Nanobody variants against an antirestriction protein from Burkholderiaceae

Target, the antirestriction protein: MQGESFLYDWASRLSPEYTRGYWHFFNLSNGGFYAAPEMKGPVEVVYPLNYYDGKMGVEAFGIVVTLYALCHMAEIYGDDRYIARYHALRAFALQHPEQAEIFRAID

Starting nanobody, numbered sequentially rather than by an antibody scheme: QVQLVESGGGLVQAGGSLRLSCAVSGRTSIIKNVGWFRQAPGKEREFVATIDWSEGSTLYADSVKGRFTISRDTAKNMVFLQMNSLKIEDTALYYCAVKLLLFGRLIYRPEVYRYWGQGTQVTVSS

The two are predicted to dock like this:
Amino acid sequence: MQGESFLYDWASRLSPEYTRGYWHFFNLSNGGFYAAPEMKGPVEVVYPLNYYDGKMGVEAFGIVVTLYALCHMAEIYGDDRYIARYHALRAFALQHPEQAEIFRAID
Amino acid sequence: QVQLVESGGGLVQAGGSLRLSCAVSGRTSIIKNVGWFRQAPGKEREFVATIDWSEGSTLYADSVKGRFTISRDTAKNMVFLQMNSLKIEDTALYYCAVKLLLFGRLIYRPEVYRYWGQGTQVTVSS
């Protein structure tokens, strides 16, 4: 599935520790969702365009990957439903215990 | 996909004014910032100004603060650069560029801009 491949590709881009495996999907009450890989945390995450090099829990990593994947899919497929889900997930992330690391990685 | 077309460049005397326009088409829902960059011969592309597409906040290079104003009209999908008190040093090819919602937060860096126009020449004479 092209949607799932975006998750796997972004996970690989953002973390040298990521290897292929199972992903869990979580629906949010505000209409958003995120996916998270089954792996041990903390996860090393690197994104030079944000000058980010840090560690976060697996759930936070999944949120970051999903945000990047949603934005990339919105660009490629031109479907505004991906942007709607991006905004919903971003709103959820503002209340996450690791929001500081999440937002350092995406903003 | 986002497409950008600049216009409004030309020849102007030092101290004069010029207004650049950037027509933005395609998927504007994915746009975070629209910015202006410039490149003089033999130099690297230089940040000029950027505007947040949805919220309207702006950032300017120090060399143009107080002289240049960036603005946008989201209903018409246009971004403008009003250039006043032009100097010979402002001579360059001016590009507009789009930064998407993510993919880098340093909005003054050309590397975080995904889509670029072809540029419009501004020449300031003495």

All structures and binding outcomes here are predictions, and nothing has been measured.

The model says V112L weakens the interface with the target. In the starting design, V112 in the binder's CDR3 rests against target L49. Leucine is also hydrophobic but reaches further, and with it the complex has no reliable pose. The extra bulk may be hard to accommodate, and valine stays.

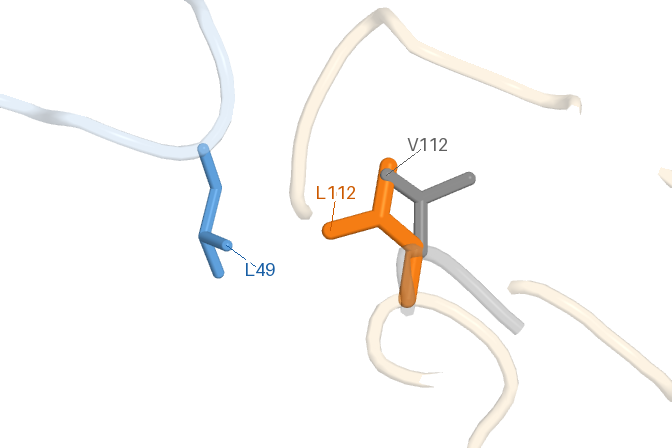
V112L beside target L49, with the old side chain in gray, the new one in orange and target residues in blue. Each close-up shows one of several predicted models, with close polar atoms joined by dashes; the text follows the consensus of the predictions, so the two can differ.

Relative to the best design so far, Y115W is predicted to bind worse. Y115 in CDR3 lies against target E75 and hydrogen bonds to it, whereas the tryptophan variant cannot be placed with confidence. Tryptophan is bulkier and carries its donor in a different place, so it may not reproduce the tyrosine's fit against the carboxylate.

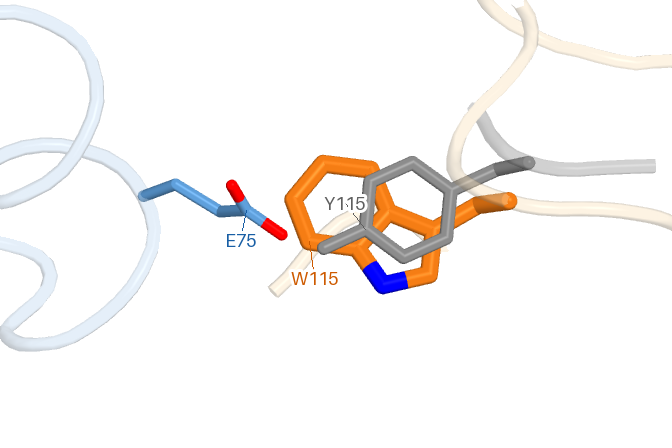
Y115W with target E75.

The F103I variant is predicted to be neither a stronger nor a weaker binder than the starting design. The binder's F103, in CDR3, sits among target W10, Y68, C71 and H72. Isoleucine gives up these contacts and only grazes target Y47, L49 and N50, while binder R105 loses its hydrogen bond to the backbone of N50. That this costs so little suggests the aromatic ring is not essential here. With no gain, phenylalanine is kept.

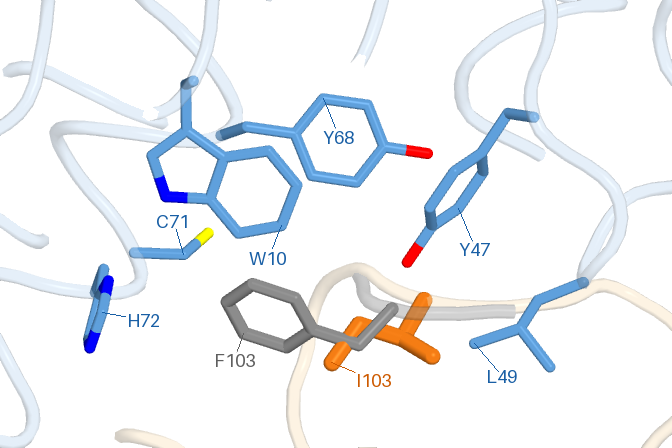
F103I with target W10, Y47, L49, Y68, C71 and H72.

For predicted binding, F103E is detrimental. The ring's contacts with target W10, Y68, C71 and H72 give way to an uncertain pose. Taken with the tolerance for isoleucine, this suggests that the position needs a nonpolar side chain, since a carboxylate would pay to shed its water among these largely aromatic neighbors.

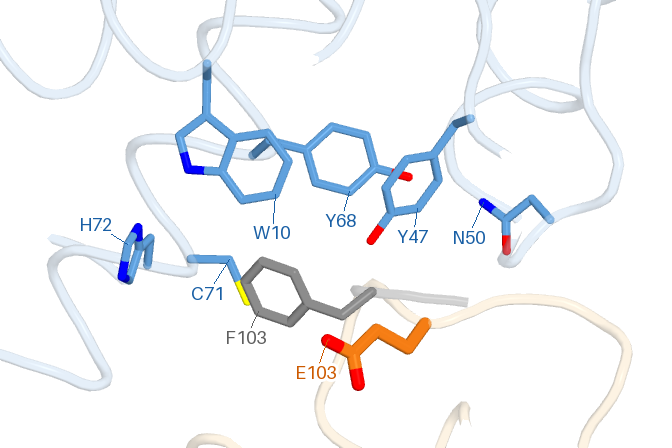
F103E with target W10, Y47, N50, Y68, C71 and H72.

According to the model, L100D/G104T weakens the interface. Both positions are in CDR3, where L100 leans on target E75 and G104 brushes target Y47, L49 and N50. No dependable pose emerges for the variant. Aspartate would put a negative charge next to E75, and threonine could restrict a backbone that glycine leaves flexible, but the two effects cannot be separated.

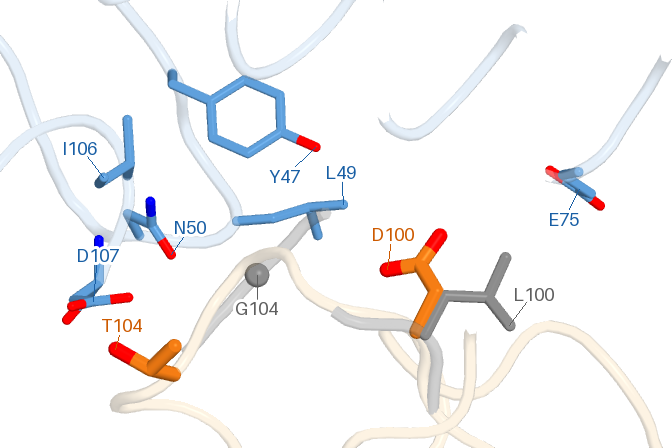
L100D/G104T laid onto the earlier design's pose, with target Y47, L49, N50, E75, I106 and D107.

Compared with the best design so far, I30R/R114H is expected to bind worse. I30 in CDR1 contacts target E75 and I83, and R114 in CDR3 forms a salt bridge with E75. The variant's placement is uncertain. It brings a charge to a nonpolar contact and replaces the salt-bridging arginine with a shorter, mostly neutral histidine, and either change could be responsible.

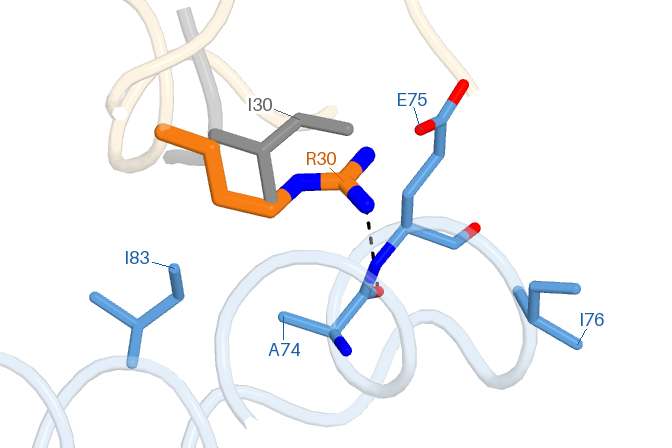
I30R with target A74, E75, I76 and I83.

The K32S variant, built on the starting design, is predicted to be the stronger binder by a wide margin. Neither lysine nor serine at this CDR1 position makes a steady contact with the target, and the differences appear in CDR3. The backbone of binder L101 gains a hydrogen bond to target Y86, and binder F103 picks up target Y47 and L49 while leaving W10. Binder L102 loses touch with target L67 and I106. The effect seems indirect: removing a long, charged side chain may let CDR3 settle differently. K32S is carried forward, and this variant becomes the best design so far.

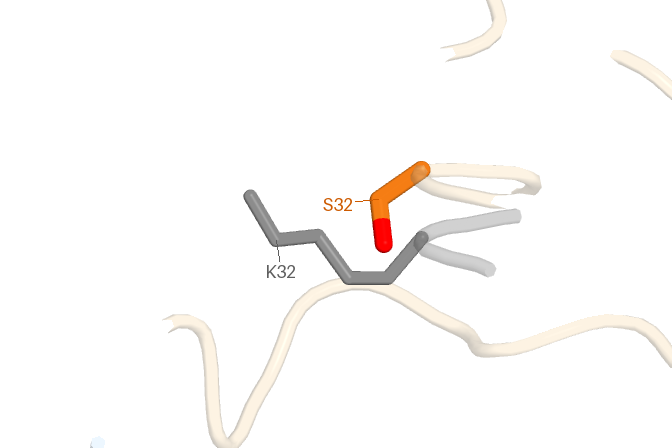
K32S, with no target residue close enough to be drawn.

For binding to the target, S29V is predicted to be strongly detrimental. S29 in CDR1 hydrogen bonds to target D80, and with valine there is no convincing pose. Valine has no hydroxyl to offer the aspartate and puts a branched, nonpolar group beside it, which plausibly accounts for the loss.

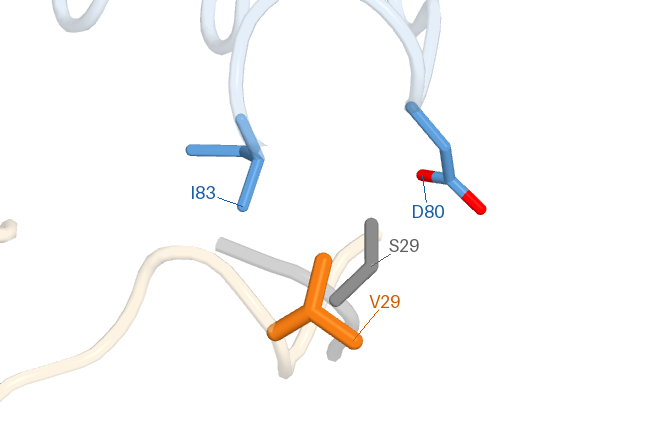
S29V with target D80 and I83.

The model says L101V greatly weakens the interface. L101 in CDR3 nestles against target C71, I83 and Y86, and its backbone hydrogen bonds to Y86. The valine variant finds no well-defined position on the target. Being shorter and branched closer to the backbone, valine probably cannot fill this hydrophobic patch as leucine does.

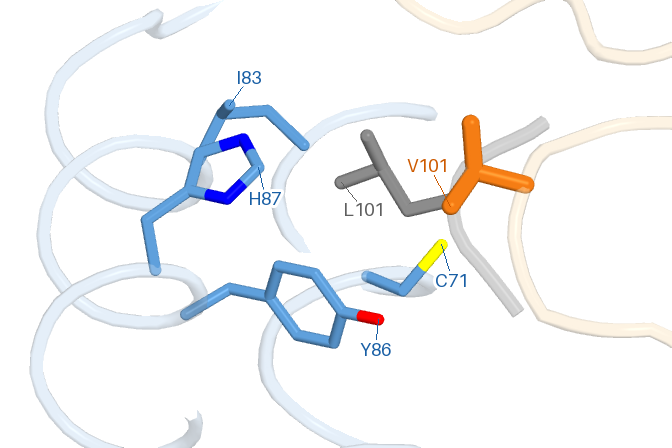
L101V with target C71, I83, Y86 and H87.

Relative to the best design so far, R114K is predicted to bind far worse. Both arginine and lysine at this CDR3 position form a salt bridge with target E75, so the contacts do not explain the drop. Arginine's flat guanidinium group can donate hydrogen bonds in more arrangements, which may matter, but positive charge alone appears insufficient.

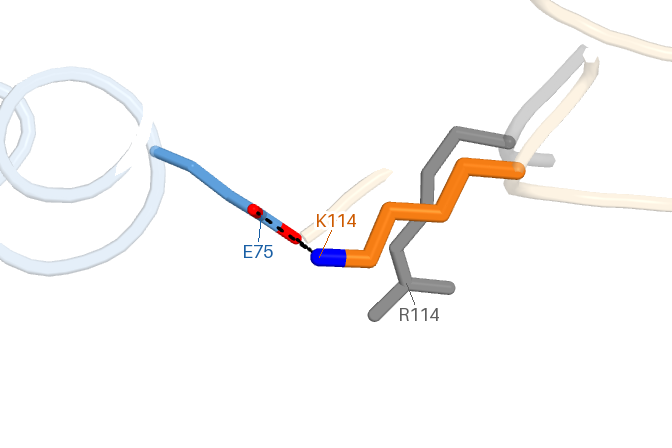
R114K with target E75.

Built from the best design so far, the Y115F variant is much the weaker binder in the prediction. Phenylalanine keeps the ring but lacks the hydroxyl that hydrogen bonds to target E75, and the pose becomes unreliable. Since tryptophan also fared worse, the likely requirement is a donor held just where tyrosine holds it.

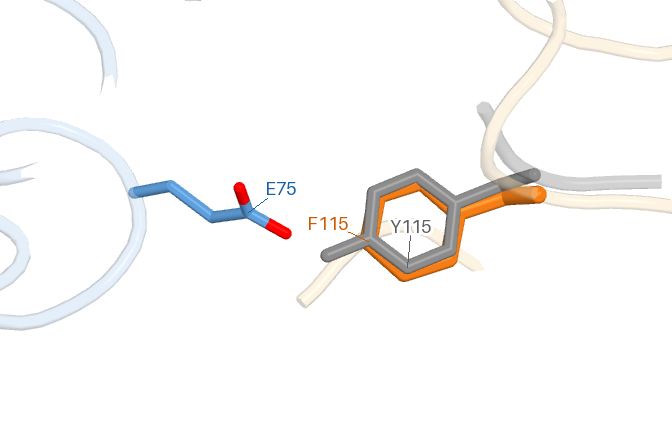
Y115F with target E75.

For modelled binding, G104R/I107P is beneficial. In CDR3, the backbone of binder G104 already hydrogen bonds to target D107. Arginine keeps that bond, adds one between the two backbones and lies against target R90 and D107. Binder R105 also gains a backbone-to-backbone hydrogen bond with D107. These gains come despite like charges drawing close: binder R104 is near target R90, and binder R105 is near the target's own R104. Binder position 107 has no steady target contact as either isoleucine or proline, though proline may stiffen the loop. Neither substitution can be credited alone, and both join K32S in the best design so far.

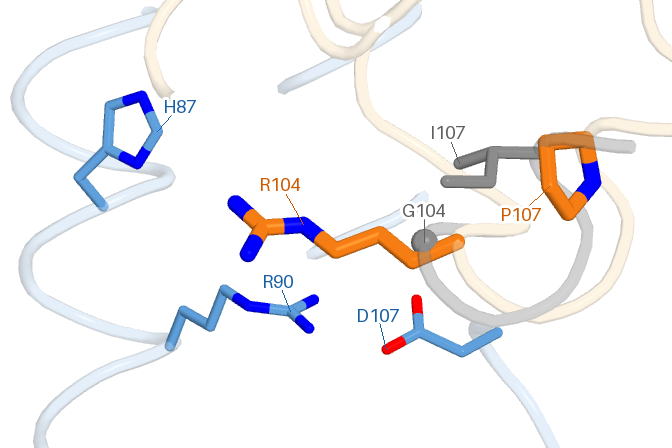
G104R/I107P with target H87, R90 and D107.

In the model, L101R severely weakens the interface. Leucine's contacts with target C71, I83 and Y86 are replaced by a pose that cannot be trusted. Arginine has the reach that valine lacks but brings a charge into a hydrophobic patch. Together, the two variants suggest that both size and nonpolar character matter at position 101.

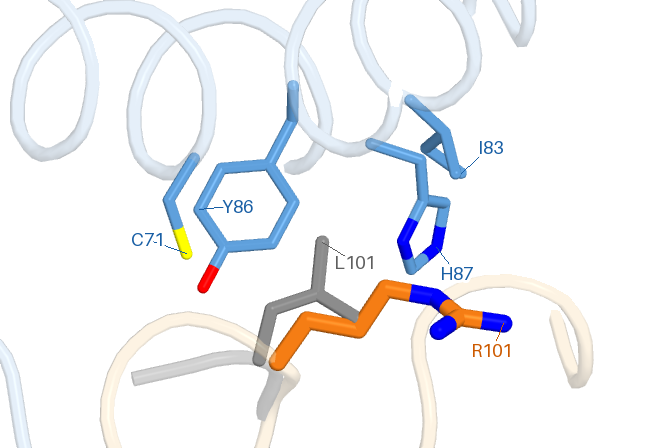
L101R laid onto the earlier design's pose, with target C71, I83, Y86 and H87.

Relative to the best design so far, R109M is expected to bind about the same. R109 in CDR3 rests on target Y51 and hydrogen bonds both to it and to the backbone of target L49. Methionine keeps the contact with Y51 and loses both bonds, and binder R105 no longer sits near target R104. The hydrogen bonds appear to add little, perhaps because water can replace them. The substitution is not carried forward.

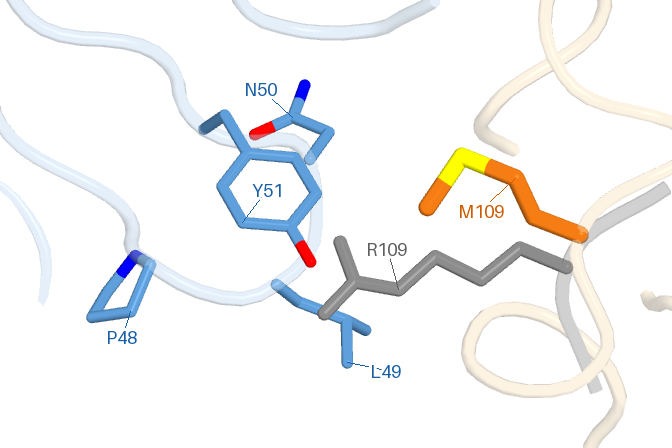
R109M with target P48, L49, N50 and Y51.

The R104D/V112L variant is predicted to be a far weaker binder than the best design so far. Aspartate at binder position 104 turns the like-charge pairing with target R90 into a salt bridge, but creates a new like-charge pairing with target D107. The backbone-to-backbone bonds from binder positions 104 and 105 to D107 are lost, although a hydrogen bond from the backbone of 104 remains and binder F103 now touches D107. L112 makes fuller contact with target L49 than valine does. V112L was already unfavorable alone in the starting design, so the loss cannot be assigned to the aspartate. Still, a new salt bridge and an added hydrophobic contact do not guarantee a better prediction.

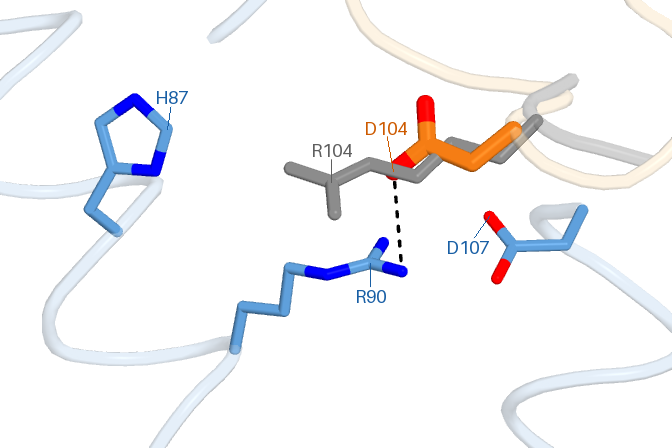
R104D with target H87, R90 and D107.

For binding to the target, L102I/R105M is expected to be highly detrimental. In CDR3, L102 sits against target Y68, C71 and Y86, while R105 contacts target R104 and D107 and pairs its backbone with that of D107. The variant has no settled pose. Isoleucine's different branching may spoil a close fit, and methionine removes a positive charge beside acidic D107, even as it relieves the like-charge pairing with target R104. The share of each is unknown.

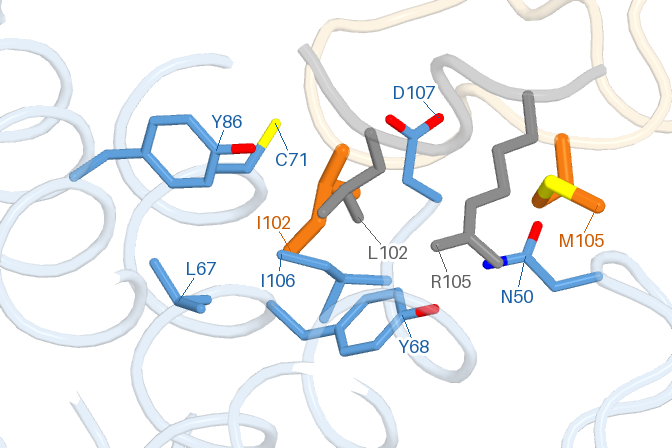
L102I/R105M with target N50, L67, Y68, C71, Y86, I106 and D107.

The model says R109A leaves the interface about as strong as before. Alanine gives up the arginine's contacts with target L49 and Y51, but binder E111 steps in, touching L49 and hydrogen bonding to Y51. This may compensate, and along with the methionine result it marks position 109 as tolerant. Arginine is retained.

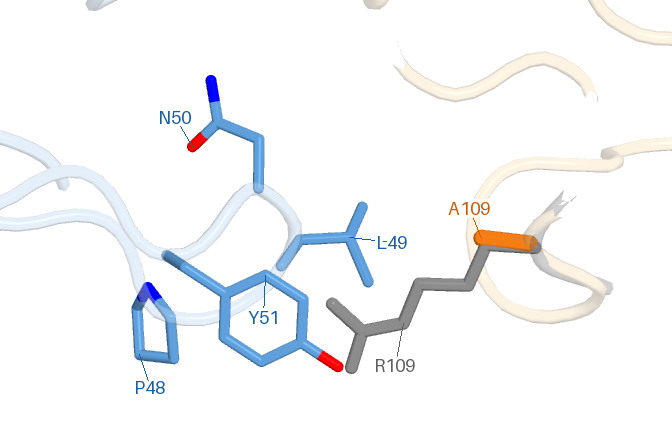
R109A with target P48, L49, N50 and Y51.

Relative to the best design so far, R27Y is predicted to bind better. R27 in CDR1 touches target G78, hydrogen bonds to the backbone of target A74 and forms a salt bridge with target D80. Tyrosine gives up that bond and the salt bridge but spreads over target G78, D79 and I83, hydrogen bonding to the backbone of D79 and D80 and to the D80 side chain. A rigid ring with a polar tip seems to suit this junction of loop and helix better than a flexible cation, despite the nearby acids. R27Y is carried forward.

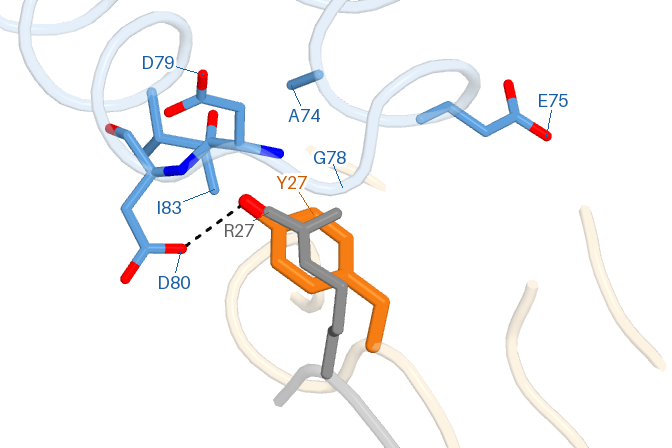
R27Y with target A74, E75, G78, D79, D80 and I83.

The best design overall is R27Y/K32S/G104R/I107P. It has a confidently modelled interface and is predicted to bind far better than the starting nanobody.

Final sequence: QVQLVESGGGLVQAGGSLRLSCAVSGYTSIISNVGWFRQAPGKEREFVATIDWSEGSTLYADSVKGRFTISRDTAKNMVFLQMNSLKIEDTALYYCAVKLLLFRRLPYRPEVYRYWGQGTQVTVSS

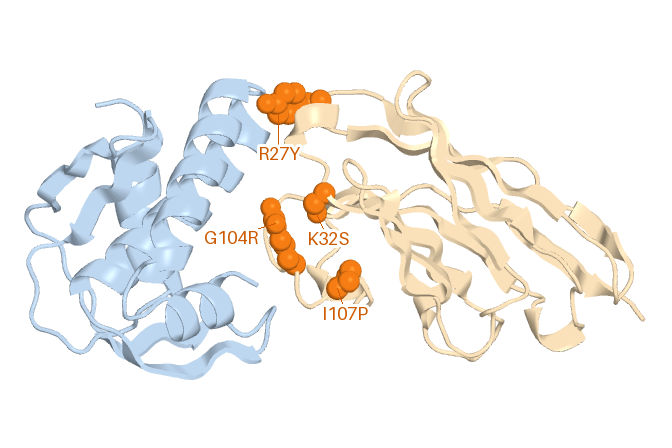
The whole final complex, with the target in pale blue, the binder in pale orange and the side chains that differ from the start as orange spheres.

The predictions favor a hydrophobic stretch of CDR3 laid against the target's helices. Binder L101 and L102 cover target Y68, C71, I83 and Y86, with leucine preferred over valine or arginine at 101. Binder position 103, next to target Y47, L49 and Y68 in the final design, accepted phenylalanine or isoleucine in the starting design but not glutamate. Around this core, the target's acids call for particular partners: binder R114 and Y115 for E75, with I30 and L100 alongside, and the hydroxyls of binder Y27 and S29 for D80. Target D107 is engaged by binder R104 and R105, partly through their backbones.

The predictions also favor serine over lysine at binder position 32 and, as a pair, arginine at 104 with proline at 107, even though 32 and 107 make no steady target contact. Binder position 109 is comparatively free. The changes to avoid are charges in the hydrophobic core, loss of the hydroxyl at 29 or 115, leucine at 112, and seemingly conservative swaps such as L101V and R114K.